Side-chain substitutions in a minibinder designed against shikimate kinase

Target, shikimate kinase from Eubacteriales: MKNIVLVGFMGSGKSSIGHRLARKLGYQFVDTDYAIEEVTGLTVEQIFAKHGIKRFRGEEVLLVSKLADKEGVVIATGGGLVLNSQNVEKLQQNGIFICLQASPETICKRVKNKRTRPLLARGNLKEKVIKLLQERKDAYDMADLTISTDHLEPDDIVKIIYKFLLERGVIHGNHSG

Starting design, a 63-residue minibinder: DEDEEIREMFQEAERLARQGNIEELARAFLRALEFYGGSEDEEYVLYAFLRLLQRYGYIPPDQ

The predicted pose of the binder on its target:
């Protein structure tokens, strides 16, 4: 029973889709950032403020080692977890990688509201974020399947993933039935 | 050490976010991205800053 590893930038729907997929498969669900927050008792940003980025990377490595030994888990990866090739290699041993892709414009729309509009306009912050997202579109080349989510509902995305897993022989039919 | 700067930046960012000081928060974010530009750390900084914004209610949580 392989693990299902969801990759993609924040706002791409990894946690939401991951929850739905895990329920449909009868798999466990893990969000890596939430798992690190539970273990440390600190939020991601508090880890950075108190201990730094190196400590957070270390927590990601430890968690990946634990998850690589499991099976039947849908894993929503956070932050820069997949920028570390050793993390990717460990998860690839028993995992299928699925990239949930959203355009920079869609990500900005999903995070924009009355409170964030002044922040996003300040000092070309919006343009900087869009540029970074565009520069990183190839960061997910390890994915076995890439799904553009811009115009799809969550249930449609789950169906696409489910069909792909069936075609790959990762799961067998009538599981949800 | 190299993580000292990250710690200081995020300690300030968290303080500014708690205070609701959006203008200084935006400046702190831009300074951090400029400082770490072109490195692996830039994406961690971007991600952590967006998480901070989610925590303090400036952007919605992930769906």

All structures and binding outcomes described here came from modelling, and none was measured.

The binder's three helices covered a broad site. Helix 1 lay along target residues Phe48 to Gly52, and helix 2 faced the stretch from Leu119 to Leu132. Helix 3 ran between them, meeting the target's Phe9, Met10 and Gly78 to Gly80, with charged residues such as Asp33, Glu45, Arg57 and Arg136 nearby. Each trial was compared with the template, the best design up to that point, which at first was the starting design.

In trial 1, binding after substitution of Gln63 to Asn was predicted to be about the same. The binder's terminal glutamine had formed a main-chain hydrogen bond with target Ser16, whereas asparagine only grazed Gly13 and Ser16. That bond apparently contributed little, and the template was unchanged.

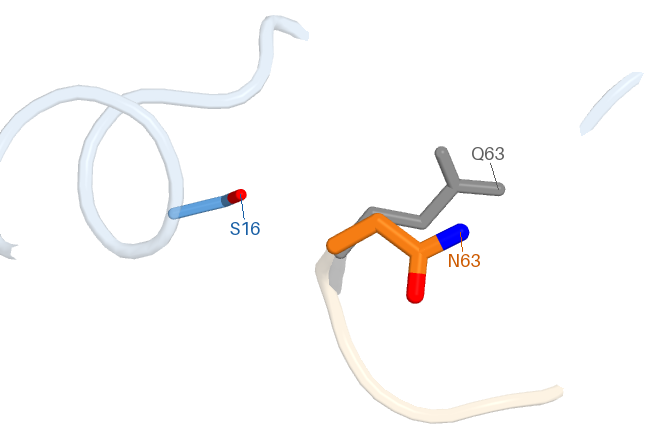
Gln63 to Asn near target Ser16, with the old side chain in gray, the new one in orange and target residues in blue. In every panel, a dashed line is a polar contact in that particular model; only those that persist from model to model count as bonds in the text.

In trial 2, the binder with Asp3 to Glu and Pro61 to Ile was a weaker predicted hit than the template. Glu3 remained against target Gly52 and Lys54 and added a hydrogen bond to the Ile53 backbone. Neither residue at binder position 61 made steady contact. The contacts did not explain the decline, and the pair was discarded.

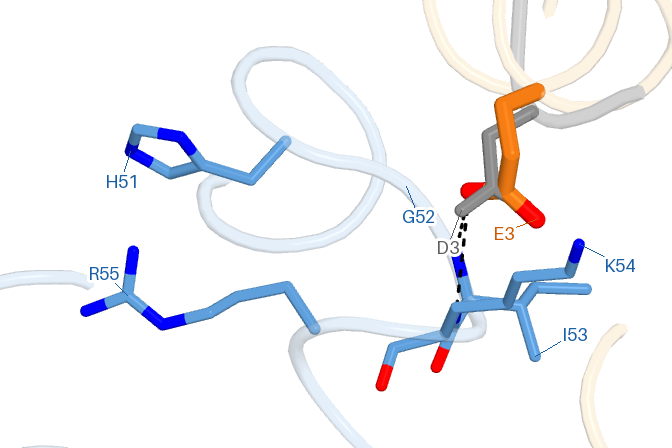
Asp3 to Glu beside target residues His51 to Arg55.

Trial 3 combined Glu43 to Ile, Arg51 to Met and Gln63 to Asn, and the predicted effect was to strengthen binding. Both helix 3 positions gave up salt bridges, Glu43 with target Arg136 and Arg51 with target Glu37. Ile43 stayed against the target's Leu83 and Arg136 and also reached Phe9, while Met51 lay between Met10 and Val44. These largely nonpolar surroundings may have suited hydrophobic side chains better than charges, which are costly to remove from water. Asn63 had been neutral alone, pointing to the other substitutions without separating them. All three entered the template.

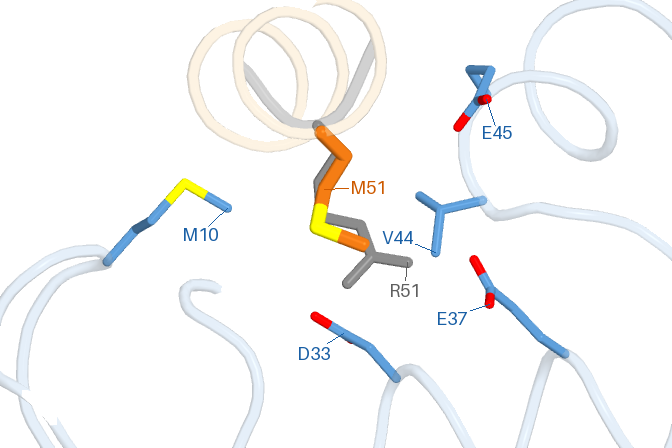
Arg51 to Met among target Met10, Asp33, Glu37, Val44 and Glu45.

For the trial 4 variant, Ala26 to Phe with Leu30 to Glu, the interface was predicted to bind better. On helix 2, the small Ala26 had touched target Leu119 and Arg122; the phenylalanine ring reached Thr116, Leu119, Leu120 and Leu125, plausibly covering a leucine-rich patch. Leu30 had rested on target Gly123 and Leu125, whereas Glu30 hydrogen-bonded to the Asn124 backbone. Either change could have contributed, and both were carried forward.

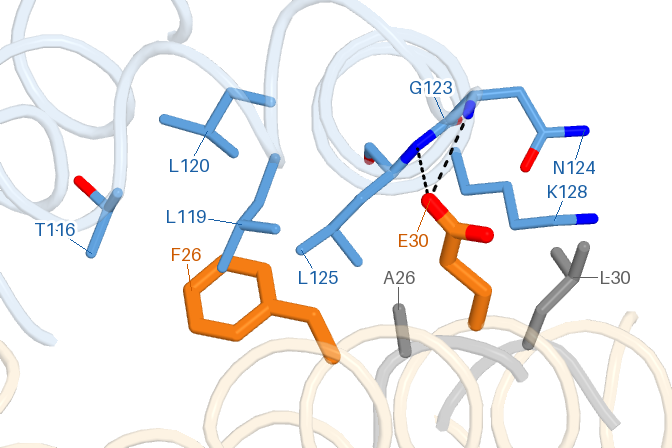
Ala26 to Phe and Leu30 to Glu, with target residues including Thr116, Leu119, Leu120, Asn124 and Leu125.

In trial 5, introducing Glu30 to Tyr and Gln54 to Tyr was predicted to lower binding. Tyr30 traded the backbone hydrogen bond for contact with target Gly123, Leu125 and Lys128, and binder Phe26 lost Leu125, suggesting that the rings competed for space. Position 54 remained marginal, brushing target Tyr34 instead of Met10, while binder Met51 lost contact with target Met10 and Asp33. Neither substitution was kept.

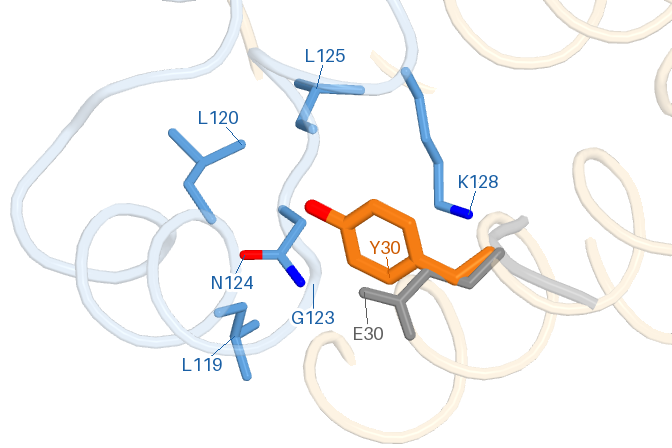
Glu30 to Tyr near target Gly123, Asn124, Leu125 and Lys128.

Versus the template, the trial 6 variant, Arg7 to Ala with Ile22 to Glu, was predicted to be a far weaker binder. Arg7 on helix 1 had extended across target Ala49, Lys50 and His51, while alanine scarcely reached Phe48 and Ala49. Glu22 on helix 2 formed a salt bridge with target Arg115 in place of the isoleucine's contact with Leu119. Lost packing at either position could have been responsible, and the template stood.

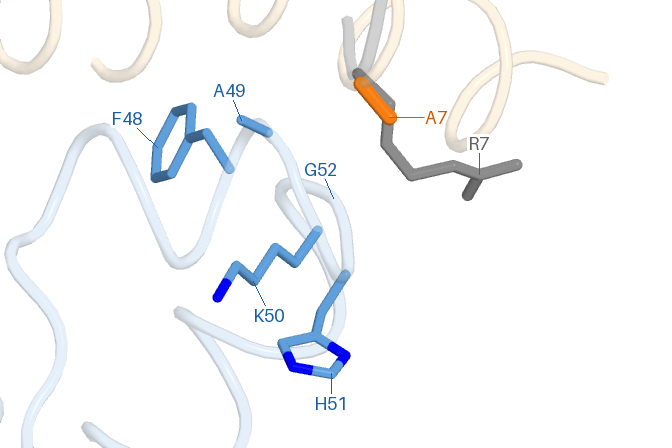
Arg7 to Ala opposite target residues Phe48 to Gly52.

In trial 7, predicted binding after Phe29 to Ile, Phe35 to Tyr and Arg55 to His was much weaker. Ile29 nearly lost the contact that phenylalanine had made with target Leu125. His55 still touched target Glu45 but lacked the arginine's salt bridges to Glu37 and Glu45 and its contact with Thr43. Position 35 had no steady target contact in either form, so any effect there was probably indirect. The set was dropped.

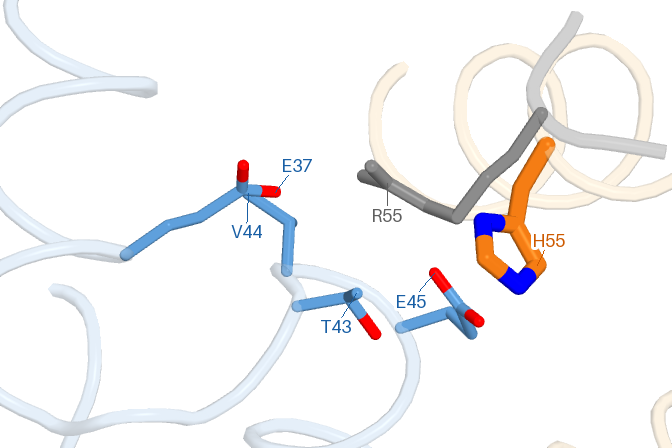
Arg55 to His beside target Glu37, Thr43, Val44 and Glu45.

In trial 8, the binder with Ile43 to Met was a comparable predicted hit to the template. Methionine preserved the contacts with target Phe9, Leu83 and Leu132 and extended to Arg136. The pocket seemed to accept either a branched or a flexible nonpolar side chain, and Ile43 was retained.

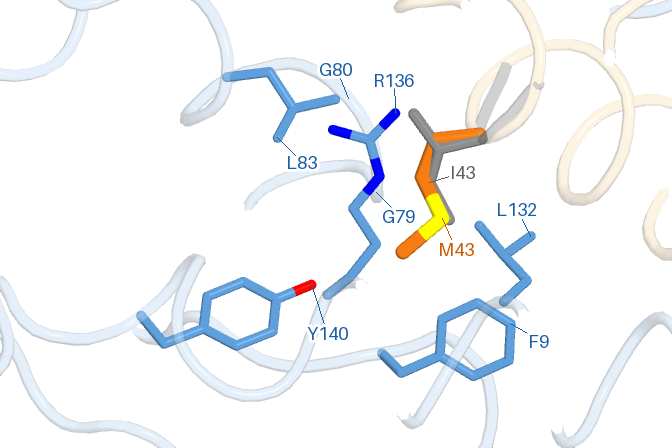
Ile43 to Met among target residues including Phe9, Leu83, Leu132 and Arg136.

Trial 9 combined Phe10 to Tyr, Ala48 to Leu and Leu52 to Ile, and the predicted effect was to weaken binding greatly. Tyr10 met target Glu45 and Ala49 but lost Phe48. Leu48 contacted both Phe48 and Glu45 of the target, and Ile52 largely withdrew from Glu45. Binder Asp3 also lost its hold on target Gly52 to Lys54. Extra bulk around the target's Phe48 may have displaced helix 1, although no substitution was isolated. None was adopted.

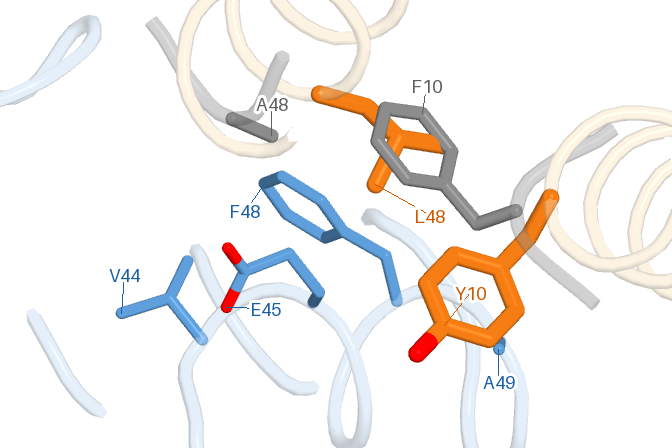
Phe10 to Tyr and Ala48 to Leu around target Val44, Glu45, Phe48 and Ala49.

For the trial 10 variant, Arg7 to Leu, Ile43 to Tyr and Asn63 to Leu, the modelled interface bound far worse. Leu7 kept target Lys50 and His51 but lost Ala49, and binder Asp3 again lost its backbone hydrogen bonds. Tyr43 contacted target Gly80 and Arg136 instead of Leu132, and its rigid, polar-tipped ring may have fitted less well than isoleucine or methionine. Leu63 gave up only faint contacts. The template was unchanged.

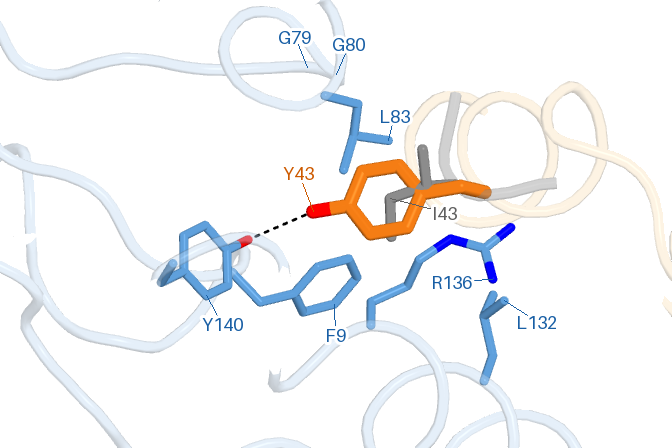
Ile43 to Tyr with target residues including Phe9, Gly80, Leu83, Leu132 and Arg136.

In trial 11, introducing Tyr47 to Asp was predicted to raise binding. The tyrosine on helix 3 had lain against target Phe9, Met10, Gly78 and Gly79 and hydrogen-bonded to the Met10 backbone. Aspartate kept contact with Met10 and bonded to the Gly79 backbone, although it brought a like charge close to target Asp33. Binder Glu42 gained a salt bridge with target Arg136, and binder Ile43 reached Gly79. A short side chain able to accept a backbone hydrogen bond may have let the helix seat better, outweighing the repulsion. Asp47 joined the template.

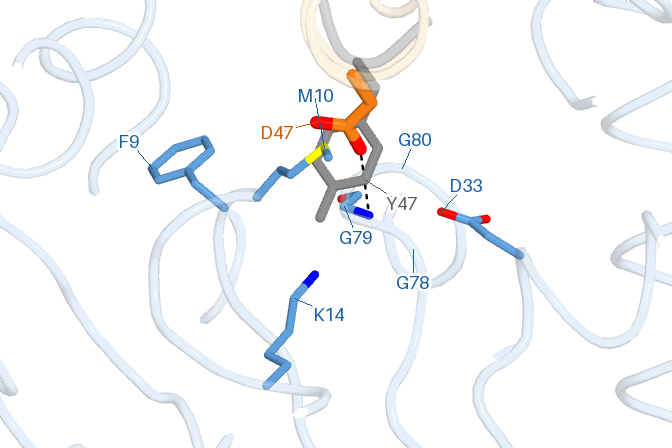
Tyr47 to Asp with target residues including Met10, Asp33 and Gly78 to Gly80.

Versus the template, the trial 12 variant, Arg55 to His, was predicted to be about as good a binder. Histidine stayed against target Thr43 and Glu45, and a hydrogen bond to Glu45 replaced the salt bridges to Glu37 and Glu45. A positive charge thus seemed dispensable here. This shifted suspicion for trial 7 toward binder positions 29 and 35, though the template had changed in between. Arg55 was retained.

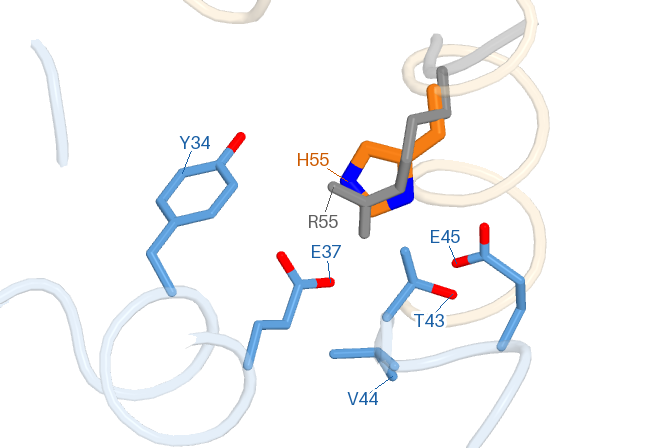
Arg55 to His with target Tyr34, Glu37, Thr43, Val44 and Glu45.

In trial 13, binding after Asp3 to Glu, Arg7 to Ser and Pro60 to Glu was predicted to be weaker. Ser7 hydrogen-bonded to the target's Phe48 backbone but no longer covered Ala49 to His51. Glu3 kept the backbone bonds to target Ile53 and Lys54, although it and binder Ile6 both lost Gly52. Position 60 stayed peripheral, near target Arg110. As with alanine and leucine, shortening position 7 accompanied a decline, and the substitutions were set aside.

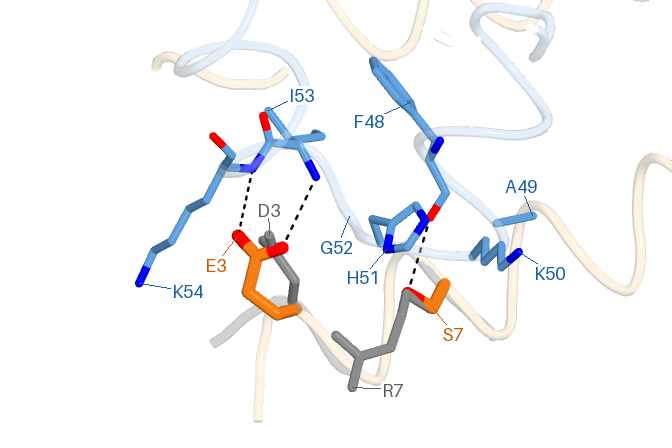
Asp3 to Glu and Arg7 to Ser along target residues Phe48 to Lys54.

In trial 14, the binder with Phe10 to Leu and Tyr58 to Gly was a much weaker predicted hit. Leu10 kept target Phe48 and Ala49 but not Glu45, and binder Asp3 lost its contacts, as it had with Tyr10. Gly58 lacked the tyrosine's contact with target Arg115 and its main-chain hydrogen bond to Asn113. Loss of either ring could have mattered, as could the added flexibility of glycine. Both aromatic residues stayed in the template.

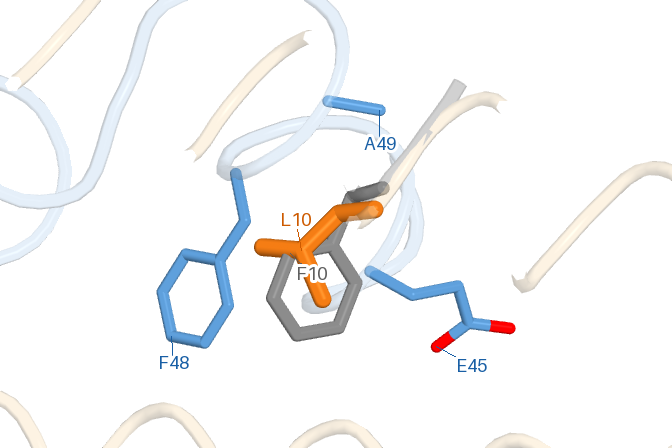
Phe10 to Leu against target Glu45, Phe48 and Ala49.

Trial 15 combined Asp41 to Tyr and Asp62 to Glu, and the predicted effect was to leave binding about as it was. Tyr41 remained against target Ile53 but lost the salt bridge to Arg57, which binder Glu40 took up. In the tail, Glu62 exchanged a salt bridge with target Arg110 for hydrogen bonds to the Gly11 and Ser12 backbone. Gains and losses may have balanced, and the template was kept.

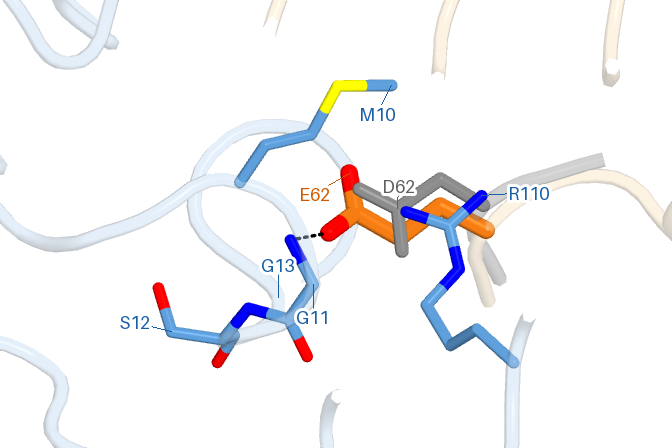
Asp62 to Glu near target Met10 to Gly13 and Arg110.

For the trial 16 variant, Asp3 to Glu, Ile22 to Glu and Pro60 to Glu, the interface was predicted to bind about equally well. Glu3 preserved its backbone hydrogen bonds, and Glu60 touched target Lys112. Glu22 left target Leu119 for a salt bridge with Arg115 and hydrogen bonds to Asn113 and Thr116, while binder Glu23 lost its target contacts and Glu30 its bond to Asn124. Tolerance of these glutamates pointed toward the replacement of Arg7 as the cause in trials 6 and 13, without proving it. The template was unchanged.

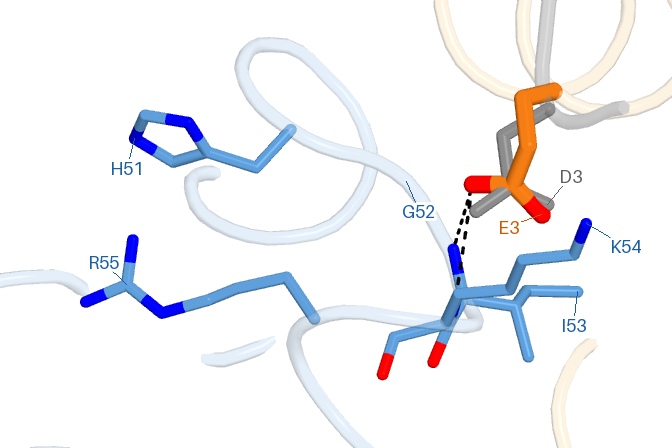
Asp3 to Glu with target His51, Gly52, Ile53, Lys54 and Arg55.

The best design was therefore the trial 11 variant, carrying Phe26, Glu30, Ile43, Asp47, Met51 and Asn63. It was predicted to bind far better than the starting design, with a confidently modelled interface.

Final design: DEDEEIREMFQEAERLARQGNIEELFRAFERALEFYGGSEDEIYVLDAFLMLLQRYGYIPPDN

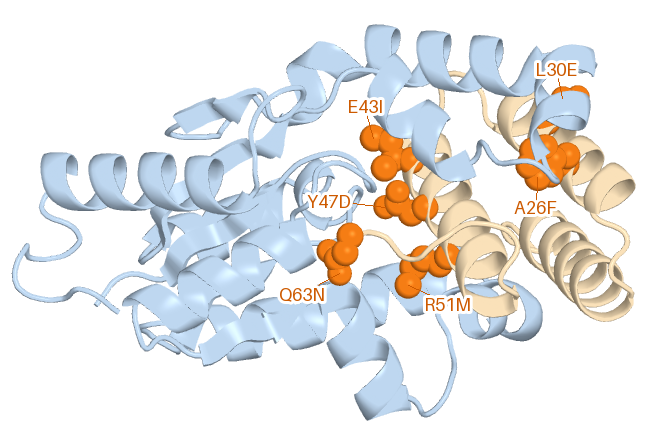
The final complex, with the target in pale blue, the binder in pale orange and side chains that differ from the start as orange spheres.

Overall, the predictions favored nonpolar side chains on the target's hydrophobic patches and short acidic ones where its backbone offered hydrogen bonds. On helix 3, this meant isoleucine or methionine at 43 against target Phe9 and Leu83, methionine at 51 against Met10 and Val44, and aspartate at 47 beside Gly79, the only gain traced to a single substitution. Binder Tyr44, never varied, bridged target Phe48, Glu60 and Gly80. On helix 2, the predictions favored Phe26 over the target's leucine patch, together with Glu30 at the Asn124 backbone. They also favored keeping the long Arg7, the aromatic Phe10, Phe29 and Tyr58, and the small Ala48, although that evidence came from combined substitutions. With the same caveat, the changes to avoid were shortening position 7, placing tyrosine at 30 or 43, and altering the fit around target Phe48. Salt bridges from binder positions 41, 55 and 62 appeared replaceable where other polar contacts formed.